# Designing an antibody Fv against a DUF1330 protein

The target is a DUF1330 domain-containing protein from Alphaproteobacteria: MPKGYWVSAHRNLPDTDKYEAYAKLAVPAIEKNGGRFLVRSVTETAVENGLTGFRTVVIEFNSYEQAVAAYHSESYQNAVKELGGTQDRDFRIIEGN

The starting antibody Fv is: VH: EVQLVESGGGLVQPKGSLKLSCAASGFIFEWSDMNWVRQAPGKGLEWVARILEEDNNYVTYYADSVKDRFTISRDDSQSMLYLQMNNLKTEDTAMYYCVRFPFKYWGQGTSVTVSS VL: DIQMTQSPASLSASVGETVTITCRASGNVHKALAWFQQKQGKSPQLLVYNAKKLVDGVPSRFSGSGSGTQYSLKINSLQPEDFGSYYCQHLAPDSVTFGGGTKLEIK

The two are predicted to dock like this:
Amino acid sequence: MPKGYWVSAHRNLPDTDKYEAYAKLAVPAIEKNGGRFLVRSVTETAVENGLTGFRTVVIEFNSYEQAVAAYHSESYQNAVKELGGTQDRDFRIIEGN
Amino acid sequence: EVQLVESGGGLVQPKGSLKLSCAASGFIFEWSDMNWVRQAPGKGLEWVARILEEDNNYVTYYADSVKDRFTISRDDSQSMLYLQMNNLKTEDTAMYYCVRFPFKYWGQGTSVTVSS
Amino acid sequence: DIQMTQSPASLSASVGETVTITCRASGNVHKALAWFQQKQGKSPQLLVYNAKKLVDGVPSRFSGSGSGTQYSLKINSLQPEDFGSYYCQHLAPDSVTFGGGTKLEIK
């Protein structure tokens, strides 16, 4: 059964205080919506146009539809508001094989 | 309010050992990568070591100048960061700062003097 | 590891002048570069991150610029409280590198 994924490669560092406020809301929202963190670390190796030194996040959901619903959920979107537009993320939602 | 308070500095002889501590508060310590940075008297800043958060298995990194002599560690239940310094050299004399990644929040430092 | 070459090592300027401090990296740091101010006897303070983003509360007379291997910190209309040392910093996943520092003295 195909899983759903959030794949987010950060392109900058966020404001530290806003990111912590985001994370305090975002982590519970992600878990409540069935998300499981597979990757949450600073990128060490990048090729072509990739960037090192910024975080890469991969989160697994039981389905693509759940991954999409989690992003648009009120709880997650309240977390996004805390970032205040200070973070640049290459953020993709995709179905696995 | 984020606070980082270092302790454990002092005077020690060459080849001696010292353990520094940093008490953290005002943020989610277990979600934070932590660092030590030092500054020799009248000199610039030198990064010493980094320890990642629990979700990244507490992986550690060290500057070449301290590798195999210093050990960074943490106790998330008490929000404490540590630096065990062994086989100390006079060039390790510095102010040592506890720093939260990505380096917005610094402690006030604890002074280490390695002298005969 | 990336080496950071910061210049000048020291700088004297008058209040009201504009000064520029530069930092050159031995390889592309992709704007993962920060600037710190350190006043005598104090801990360093972050001024700029992501090459050009000012920390909230930092006066707008400070600005960061650059890309690739070449970065600058500019201080417009220098004030007496800007006296101190300045450091650039590159963050890598497995290491952190500081520039050698610039001591800014007010004439």
């Amino acid at each position: 059964m195909p899983k759903g994924y959030w794949v987010s490669a950060h392109r900058n560092l966020p404001d530290t205080d806003k990111y912590e406020a985001y994370a305090k809301l975002a982590v519970p929202a992600i878990e409540k919506n069935g998300g499981r963190f597979l990757v949450r670390s600073v990128t060490e190796t990048a090729v072509e146009n990739g960037l090192t030194g910024f975080r890469t996040v991969v989160i697994e959901f039981n389905s693509y539809e759940q991954a999409v619903a989690a992003y648009h959920s009120e709880s997650y979107q309240n977390a996004v508001k805390e970032l205040g537009g200070t973070q640049d993320r290459d953020f993709r939602i995709i179905e696995g094989n | 309010e984020v606070q980082l308070v270092e302790s454990g500095g002092g005077l020690v002889q060459p080849k001696g050992s010292l353990k520094l501590s940093c008490a953290a508060s005002g943020f989610i310590f277990e979600w934070s990568d932590m660092n030590w940075v030092r500054q020799a008297p009248g000199k610039g800043l030198e990064w010493v070591a980094r320890i990642l958060e629990e979700d990244n298995n507490y992986v550690t990194y060290y500057a070449d100048s301290v590798k195999d002599r210093f050990t960074i560690s943490r106790d998330d239940s008490q929000s404490m960061l540590y630096l065990q310094m062994n086989n100390l050299k006079t060039e390790d004399t510095a102010m040592y700062y506890c720093v939260r990644f990505p380096f917005k929040y610094w402690g006030q430092g604890t002074s280490v003097t390695v002298s005969s | 590891d990336i080496q950071m070459t910061q210049s000048p090592a020291s700088l004297s300027a008058s209040v009201g002048e504009t000064v520029t401090i530069t930092c050159r990296a031995s390889g592309n740091v992709h704007k993962a570069l920060a600037w710190f101010q350190q006043k005598q006897g104090k801990s360093p303070q972050l001024l700029v991150y992501n090459a050009k983003k000012l920390v909230d509360g930092v006066p707008s007379r400070f600005s960061g610029s650059g890309s690739g291997t070449q970065y600058s910190l500019k201080i417009n209309s220098l004030q007496p409280e800007d006296f101190g040392s300045y450091y650039c910093q590159h963050l890598a996943p497995d290491s952190v590198t500081f520039g050698g520092g610039t001591k800014l003295e007010i004439k």

The site spans a loop from target Asn12 to Asp15, an acid-rich helical stretch from Thr16 to Lys24, and strands and loops carrying Arg40 to Glu44 and Leu51 to Arg55. Numbering is sequential along each chain, rather than by an antibody scheme.

All structures and outcomes here are computational predictions, untested by experiment. Each design is compared with the working design, the best one so far.

## Heavy-chain R50H and Y105D

Q: Heavy-chain Arg50 has no steady target contact, while Tyr105 packs against target Thr16 and Asp17 and hydrogen-bonds to the latter. What do R50H and Y105D do?

A: The design ranks lower, with no reliable pose. An aspartate may repel target Asp17, though either mutation could be responsible.

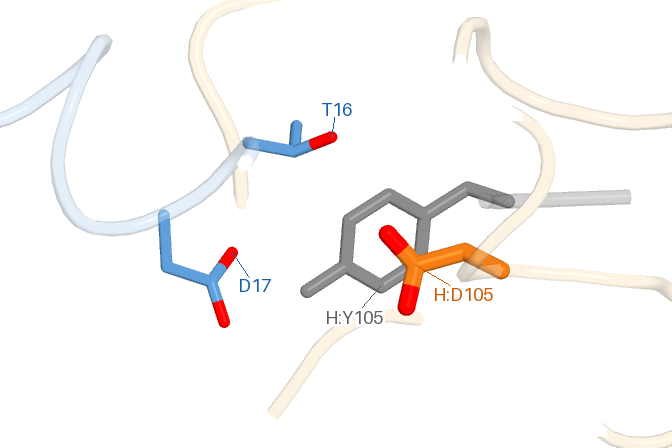
Heavy-chain Y105D beside target Thr16 and Asp17, with the old side chain gray, the new one orange and target residues blue. Here and below, any dashes link polar atoms that lie close in one sampled model; only those that persist from model to model count as bonds in the text.

## Heavy-chain N56H and light-chain N50L

Q: Heavy-chain Asn56 hydrogen-bonds to the target's Arg40 backbone and touches Ser41. Light-chain Asn50 rests on target Asn12 and Leu13, bonding to the Leu13 backbone. Can histidine and leucine, respectively, stand in?

A: The pair ranks far lower, and its placement is uncertain. Leucine's side chain cannot hydrogen-bond, which may matter, but histidine may also fit poorly.

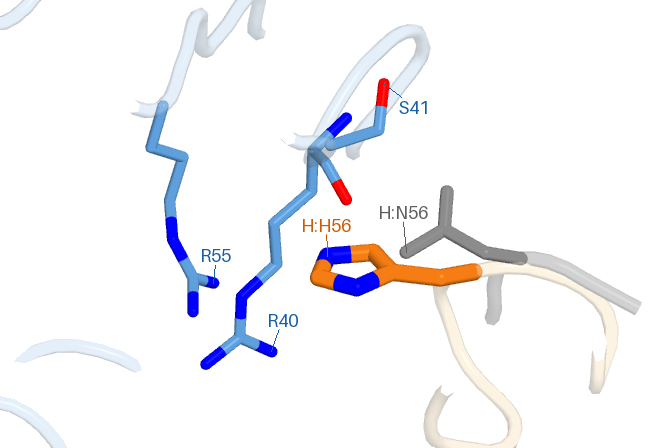
Heavy-chain N56H, overlaid on the earlier pose, near target Arg40, Ser41 and Arg55.

## Heavy-chain K104T and light-chain N50G

Q: Heavy-chain Lys104 forms salt bridges with target Asp15 and Asp17 and touches Thr16. What if it becomes threonine while light-chain Asn50, on target Asn12 and Leu13, becomes glycine?

A: This ranks far lower, without a dependable pose. Removing both a complementary charge and a hydrogen-bonding side chain probably weakens the hold on this loop.

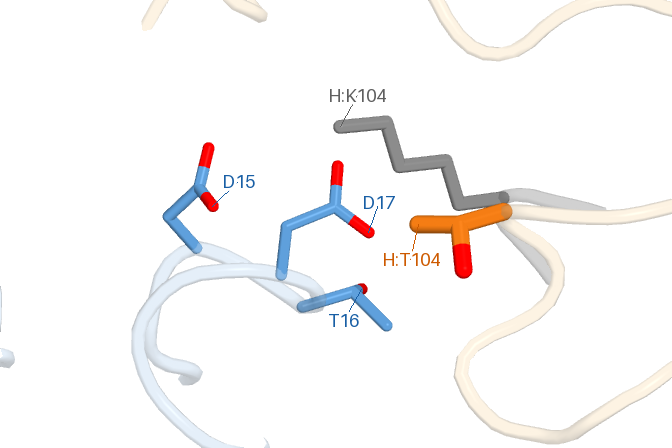
Heavy-chain K104T, overlaid on the earlier pose, near target Asp15, Thr16 and Asp17.

## Heavy-chain F101L and K104N

Q: Heavy-chain Phe101 only grazes target Leu13 and Val42, whereas Lys104 pairs with Asp15 and Asp17. How do F101L and K104N fare?

A: They rank far lower, and no clear pose emerges. Lost positive charge is a plausible cause, although Phe101 could also support the CDR-H3 loop.

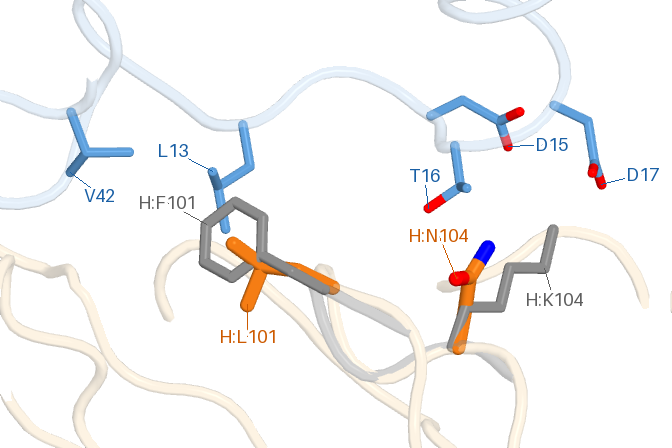
Heavy-chain F101L and K104N, overlaid on the earlier pose, with target Leu13, Asp15, Thr16, Asp17 and Val42.

## Heavy-chain E53T and N56D

Q: Heavy-chain Glu53 forms a salt bridge with target Arg55, and Asn56 contacts Arg40 and Ser41. What follows from E53T with N56D?

A: The ranking hardly moves, so the starting design stays. Thr53 makes no steady contact, while Asp56 hydrogen-bonds to target Ser41. The new acid near the target's arginines may offset the lost one.

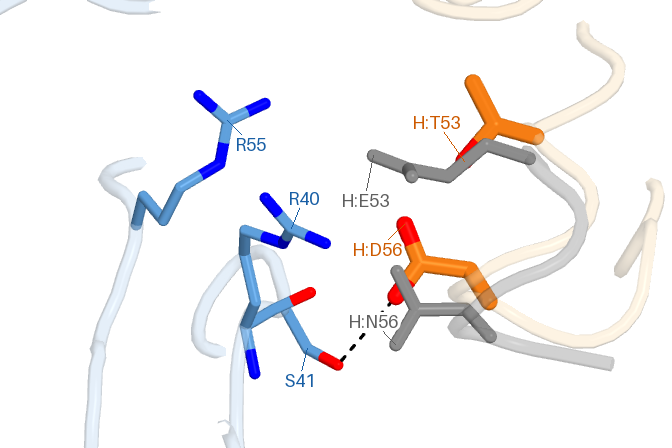
Heavy-chain E53T and N56D near target Arg40, Ser41 and Arg55.

## Heavy-chain F101A and light-chain Y49R

Q: Heavy-chain Phe101 brushes target Leu13 and Val42, and light-chain framework Tyr49 packs against Leu13. What happens with alanine at 101 and arginine at 49?

A: The result ranks far lower, with its pose unresolved. Losing two aromatic rings may strip hydrophobic support from around target Leu13.

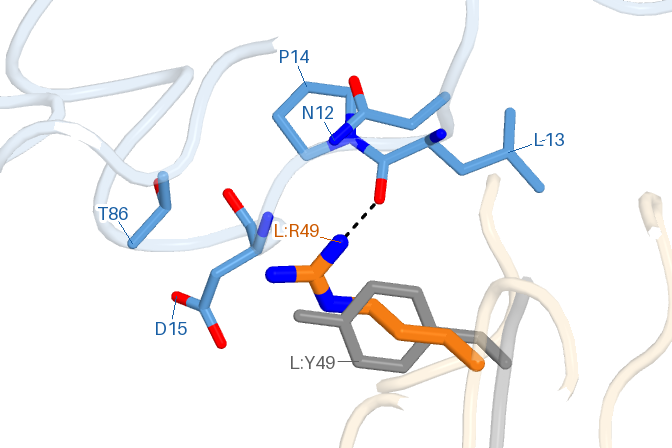
Light-chain Y49R near target Asn12 to Asp15 and Thr86.

## Light-chain P93L

Q: Light-chain Pro93, in CDR-L3, lies against target Val42, Thr43, Glu44 and Gly53. How does leucine compare?

A: It ranks higher, making this the working design. Leu93 packs against target Val42 and Glu44. Heavy-chain Phe101 settles onto target Leu13, while several other contacts fade. Leucine may let the loop sit better, but the contacts offer no clear explanation.

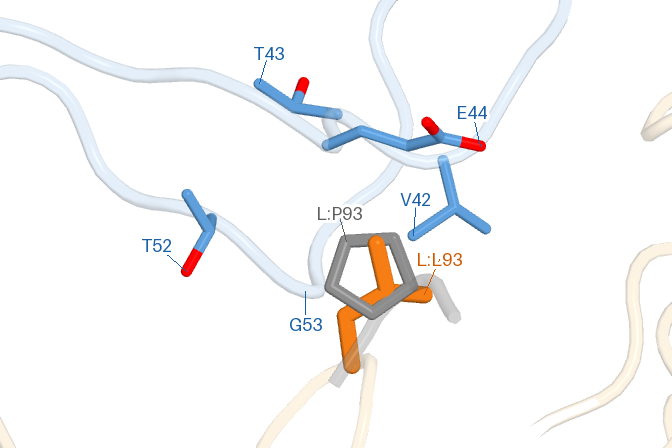
Light-chain P93L with target Val42, Thr43, Glu44, Thr52 and Gly53.

## Heavy-chain F27L

Q: Heavy-chain Phe27, in CDR-H1, makes only glancing contact with target Glu20. What does F27L change?

A: The design ranks far lower and lacks a trustworthy pose. So faint a contact cannot explain this. The ring may instead brace CDR-H1, whose Ile28 and Trp31 meet the target helix.

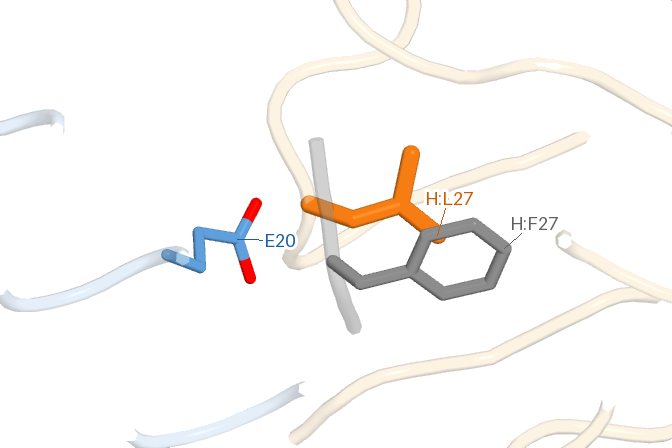
Heavy-chain F27L near target Glu20.

## Heavy-chain N56S

Q: Heavy-chain Asn56 now packs against target Ser41 and hydrogen-bonds to the Val42 backbone. What about serine?

A: N56S ranks higher and is carried forward. Ser56 only skims target Arg40, Ser41 and Val42, so added contact is not the explanation. A smaller polar residue may fit more easily beside the strand.

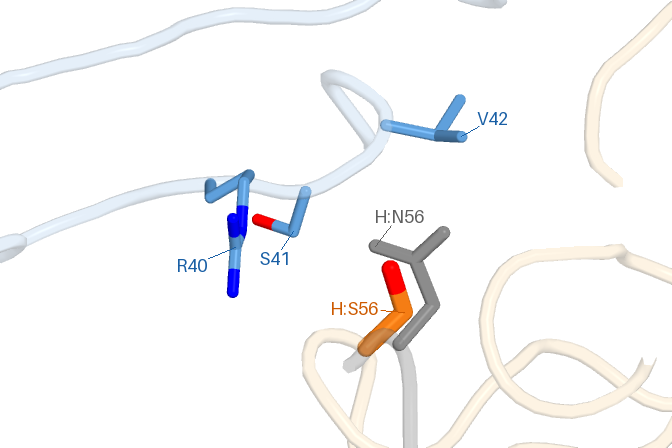
Heavy-chain N56S beside target Arg40, Ser41 and Val42.

## Light-chain H30R

Q: Light-chain His30, in CDR-L1, rests on target Leu51. Does arginine make a difference?

A: The two rank about level, and histidine stays. Arg30 also packs against target Leu51, apparently doing the same job.

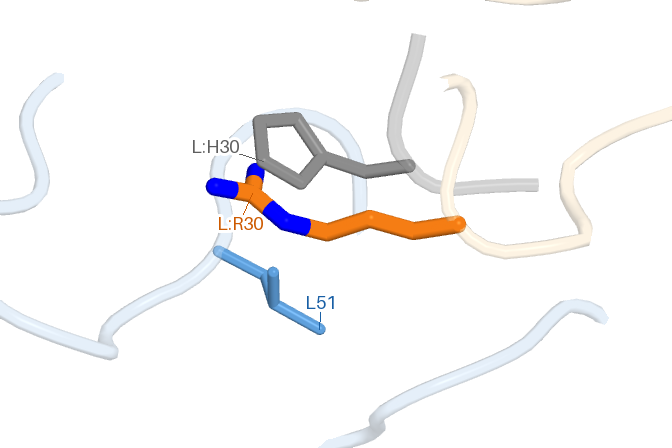
Light-chain H30R beside target Leu51.

## Heavy-chain I28F and light-chain Y49R

Q: Heavy-chain Ile28 packs against target Glu20 and Lys24, with a backbone hydrogen bond to Glu20. Light-chain Tyr49 now just brushes target Leu13, Pro14 and Asp15. Where do I28F and Y49R lead?

A: To a far lower rank and no settled pose. Both designs containing Y49R fare badly, casting suspicion on it, but phenylalanine could also crowd the helix.

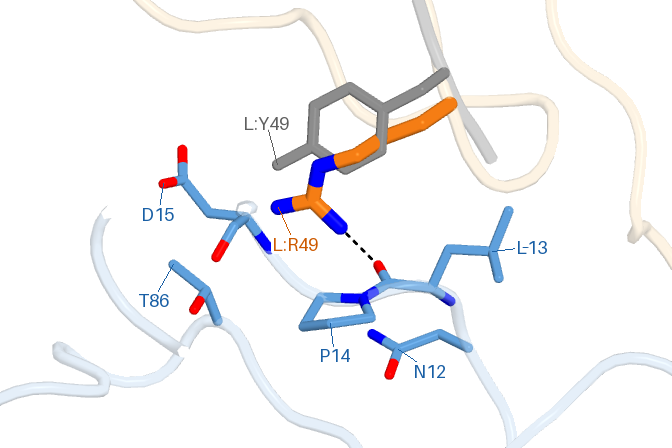
Light-chain Y49R with target Asn12 to Asp15 and Thr86.

## Heavy-chain E53D

Q: Heavy-chain Glu53 pairs with target Arg55. What if it is shortened to aspartate?

A: The rank is essentially unchanged, so glutamate remains. Asp53 keeps the salt bridge, suggesting that either acid can reach.

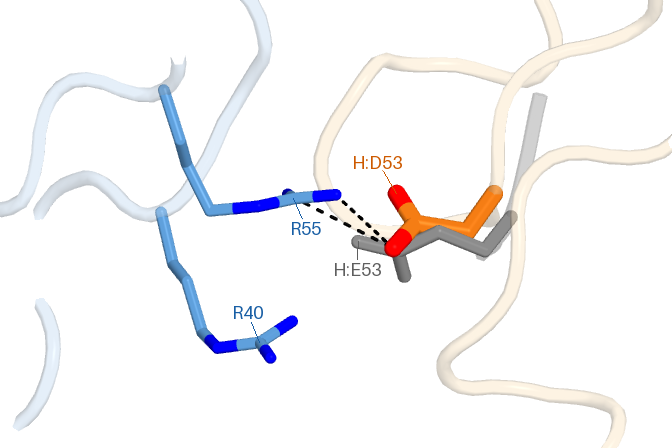
Heavy-chain E53D near target Arg40 and Arg55.

## Heavy-chain D33E and light-chain A32V

Q: Heavy-chain Asp33 scarcely meets target Val42, and light-chain Ala32 now has no steady contact. What comes of D33E and A32V?

A: Together they rank far higher and enter the working design. Glu33 forms a salt bridge with target Arg55, and Val32 packs against Leu13 and Phe54. Heavy-chain Leu52 and Ser56 also close onto target Val42. Both larger side chains plausibly span gaps, but their contributions cannot be separated.

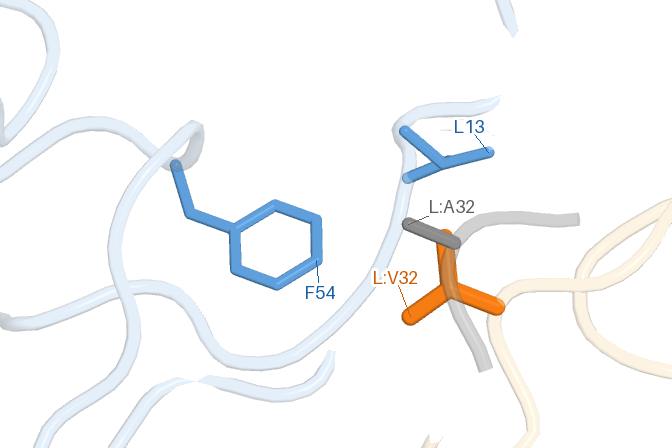
Light-chain A32V with target Leu13 and Phe54.

## Heavy-chain P102I and light-chain H30R

Q: Heavy-chain Pro102 lies on target Pro14 and Thr16, while light-chain His30 no longer has a steady partner. How do P102I and H30R perform?

A: The combination ranks higher, and both are kept. Ile102 adds target Leu13 to the proline's contacts, and Arg30 reaches Leu51. Heavy-chain Arg100 and Lys104 gain salt bridges to target Asp17 and Asp15, respectively. Fuller hydrophobic packing may help. H30R was neutral earlier, but in a different background, so it may contribute here.

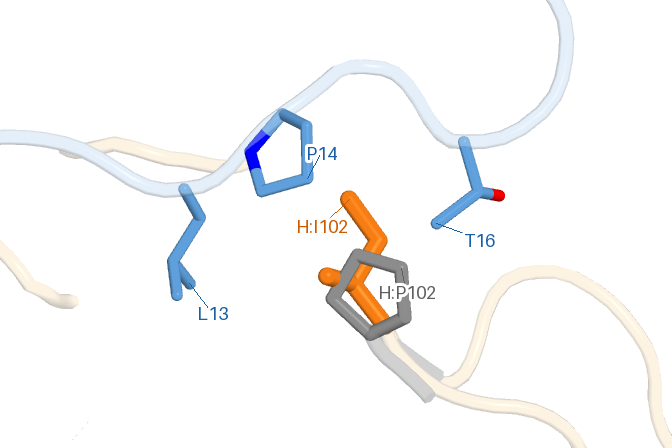
Heavy-chain P102I with target Leu13, Pro14 and Thr16.

## Heavy-chain R100M and light-chain N50R

Q: Heavy-chain Arg100 pairs with target Asp17 and Glu20, and light-chain Asn50 still holds Asn12 and Leu13. What is the effect of R100M with N50R?

A: The design ranks far lower, with no convincing pose. Methionine cannot form salt bridges, and arginine may be too bulky at 50. Either could explain the drop.

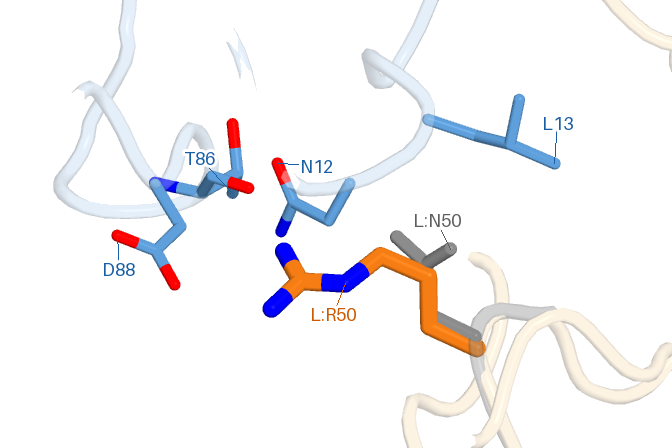
Light-chain N50R, overlaid on the earlier pose, near target Asn12, Leu13, Thr86 and Asp88.

## Heavy-chain D55G

Q: Heavy-chain Asp55 makes a salt bridge with target Arg40. How does glycine do there?

A: It ranks lower, so aspartate stays. Gly55 hardly reaches target Arg40 and Ser41, and heavy-chain Glu33 loses its bridge to Arg55. The acid probably helps position the binder against both arginines.

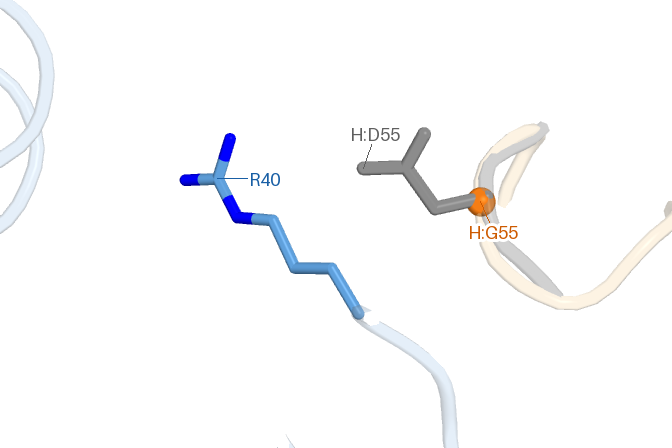
Heavy-chain D55G near target Arg40.

## The resulting design

The best design carries heavy-chain D33E, N56S and P102I with light-chain H30R, A32V and P93L. It ranks far higher than the start, and its interface is predicted with confidence.

Its sequence is: VH: EVQLVESGGGLVQPKGSLKLSCAASGFIFEWSEMNWVRQAPGKGLEWVARILEEDSNYVTYYADSVKDRFTISRDDSQSMLYLQMNNLKTEDTAMYYCVRFIFKYWGQGTSVTVSS VL: DIQMTQSPASLSASVGETVTITCRASGNVRKVLAWFQQKQGKSPQLLVYNAKKLVDGVPSRFSGSGSGTQYSLKINSLQPEDFGSYYCQHLALDSVTFGGGTKLEIK

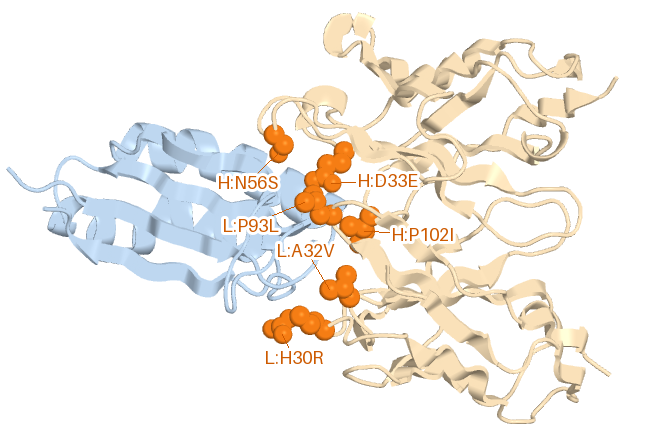
The final complex, with the target pale blue, the binder pale orange and mutated side chains as orange spheres.

## What this target wants

The predictions favor matching two charged patches. Basic heavy-chain Arg100 and Lys104 face target Asp15, Asp17 and Glu20, assisted by Tyr105. Acidic heavy-chain Glu33, Glu53 and Asp55 face target Arg55 and Arg40, with aspartate also tolerated at 53.

They also favor hydrophobic side chains around target Leu13, supplied by heavy-chain Phe101 and Ile102 and light-chain Val32. Heavy-chain Ile28 and Trp31 cover the helix, and light-chain Leu93 sits by target Glu44. Compact polar residues suit the exposed backbone: light-chain Asn50 bonds to target Leu13, and heavy-chain Ser56 ultimately bonds to Val42.

The predictions argue against heavy-chain F27L and D55G, each tested alone. Replacing heavy-chain Arg100, Phe101, Lys104 or Tyr105, or light-chain Tyr49 or Asn50, also looks risky, though that evidence comes only from paired mutations.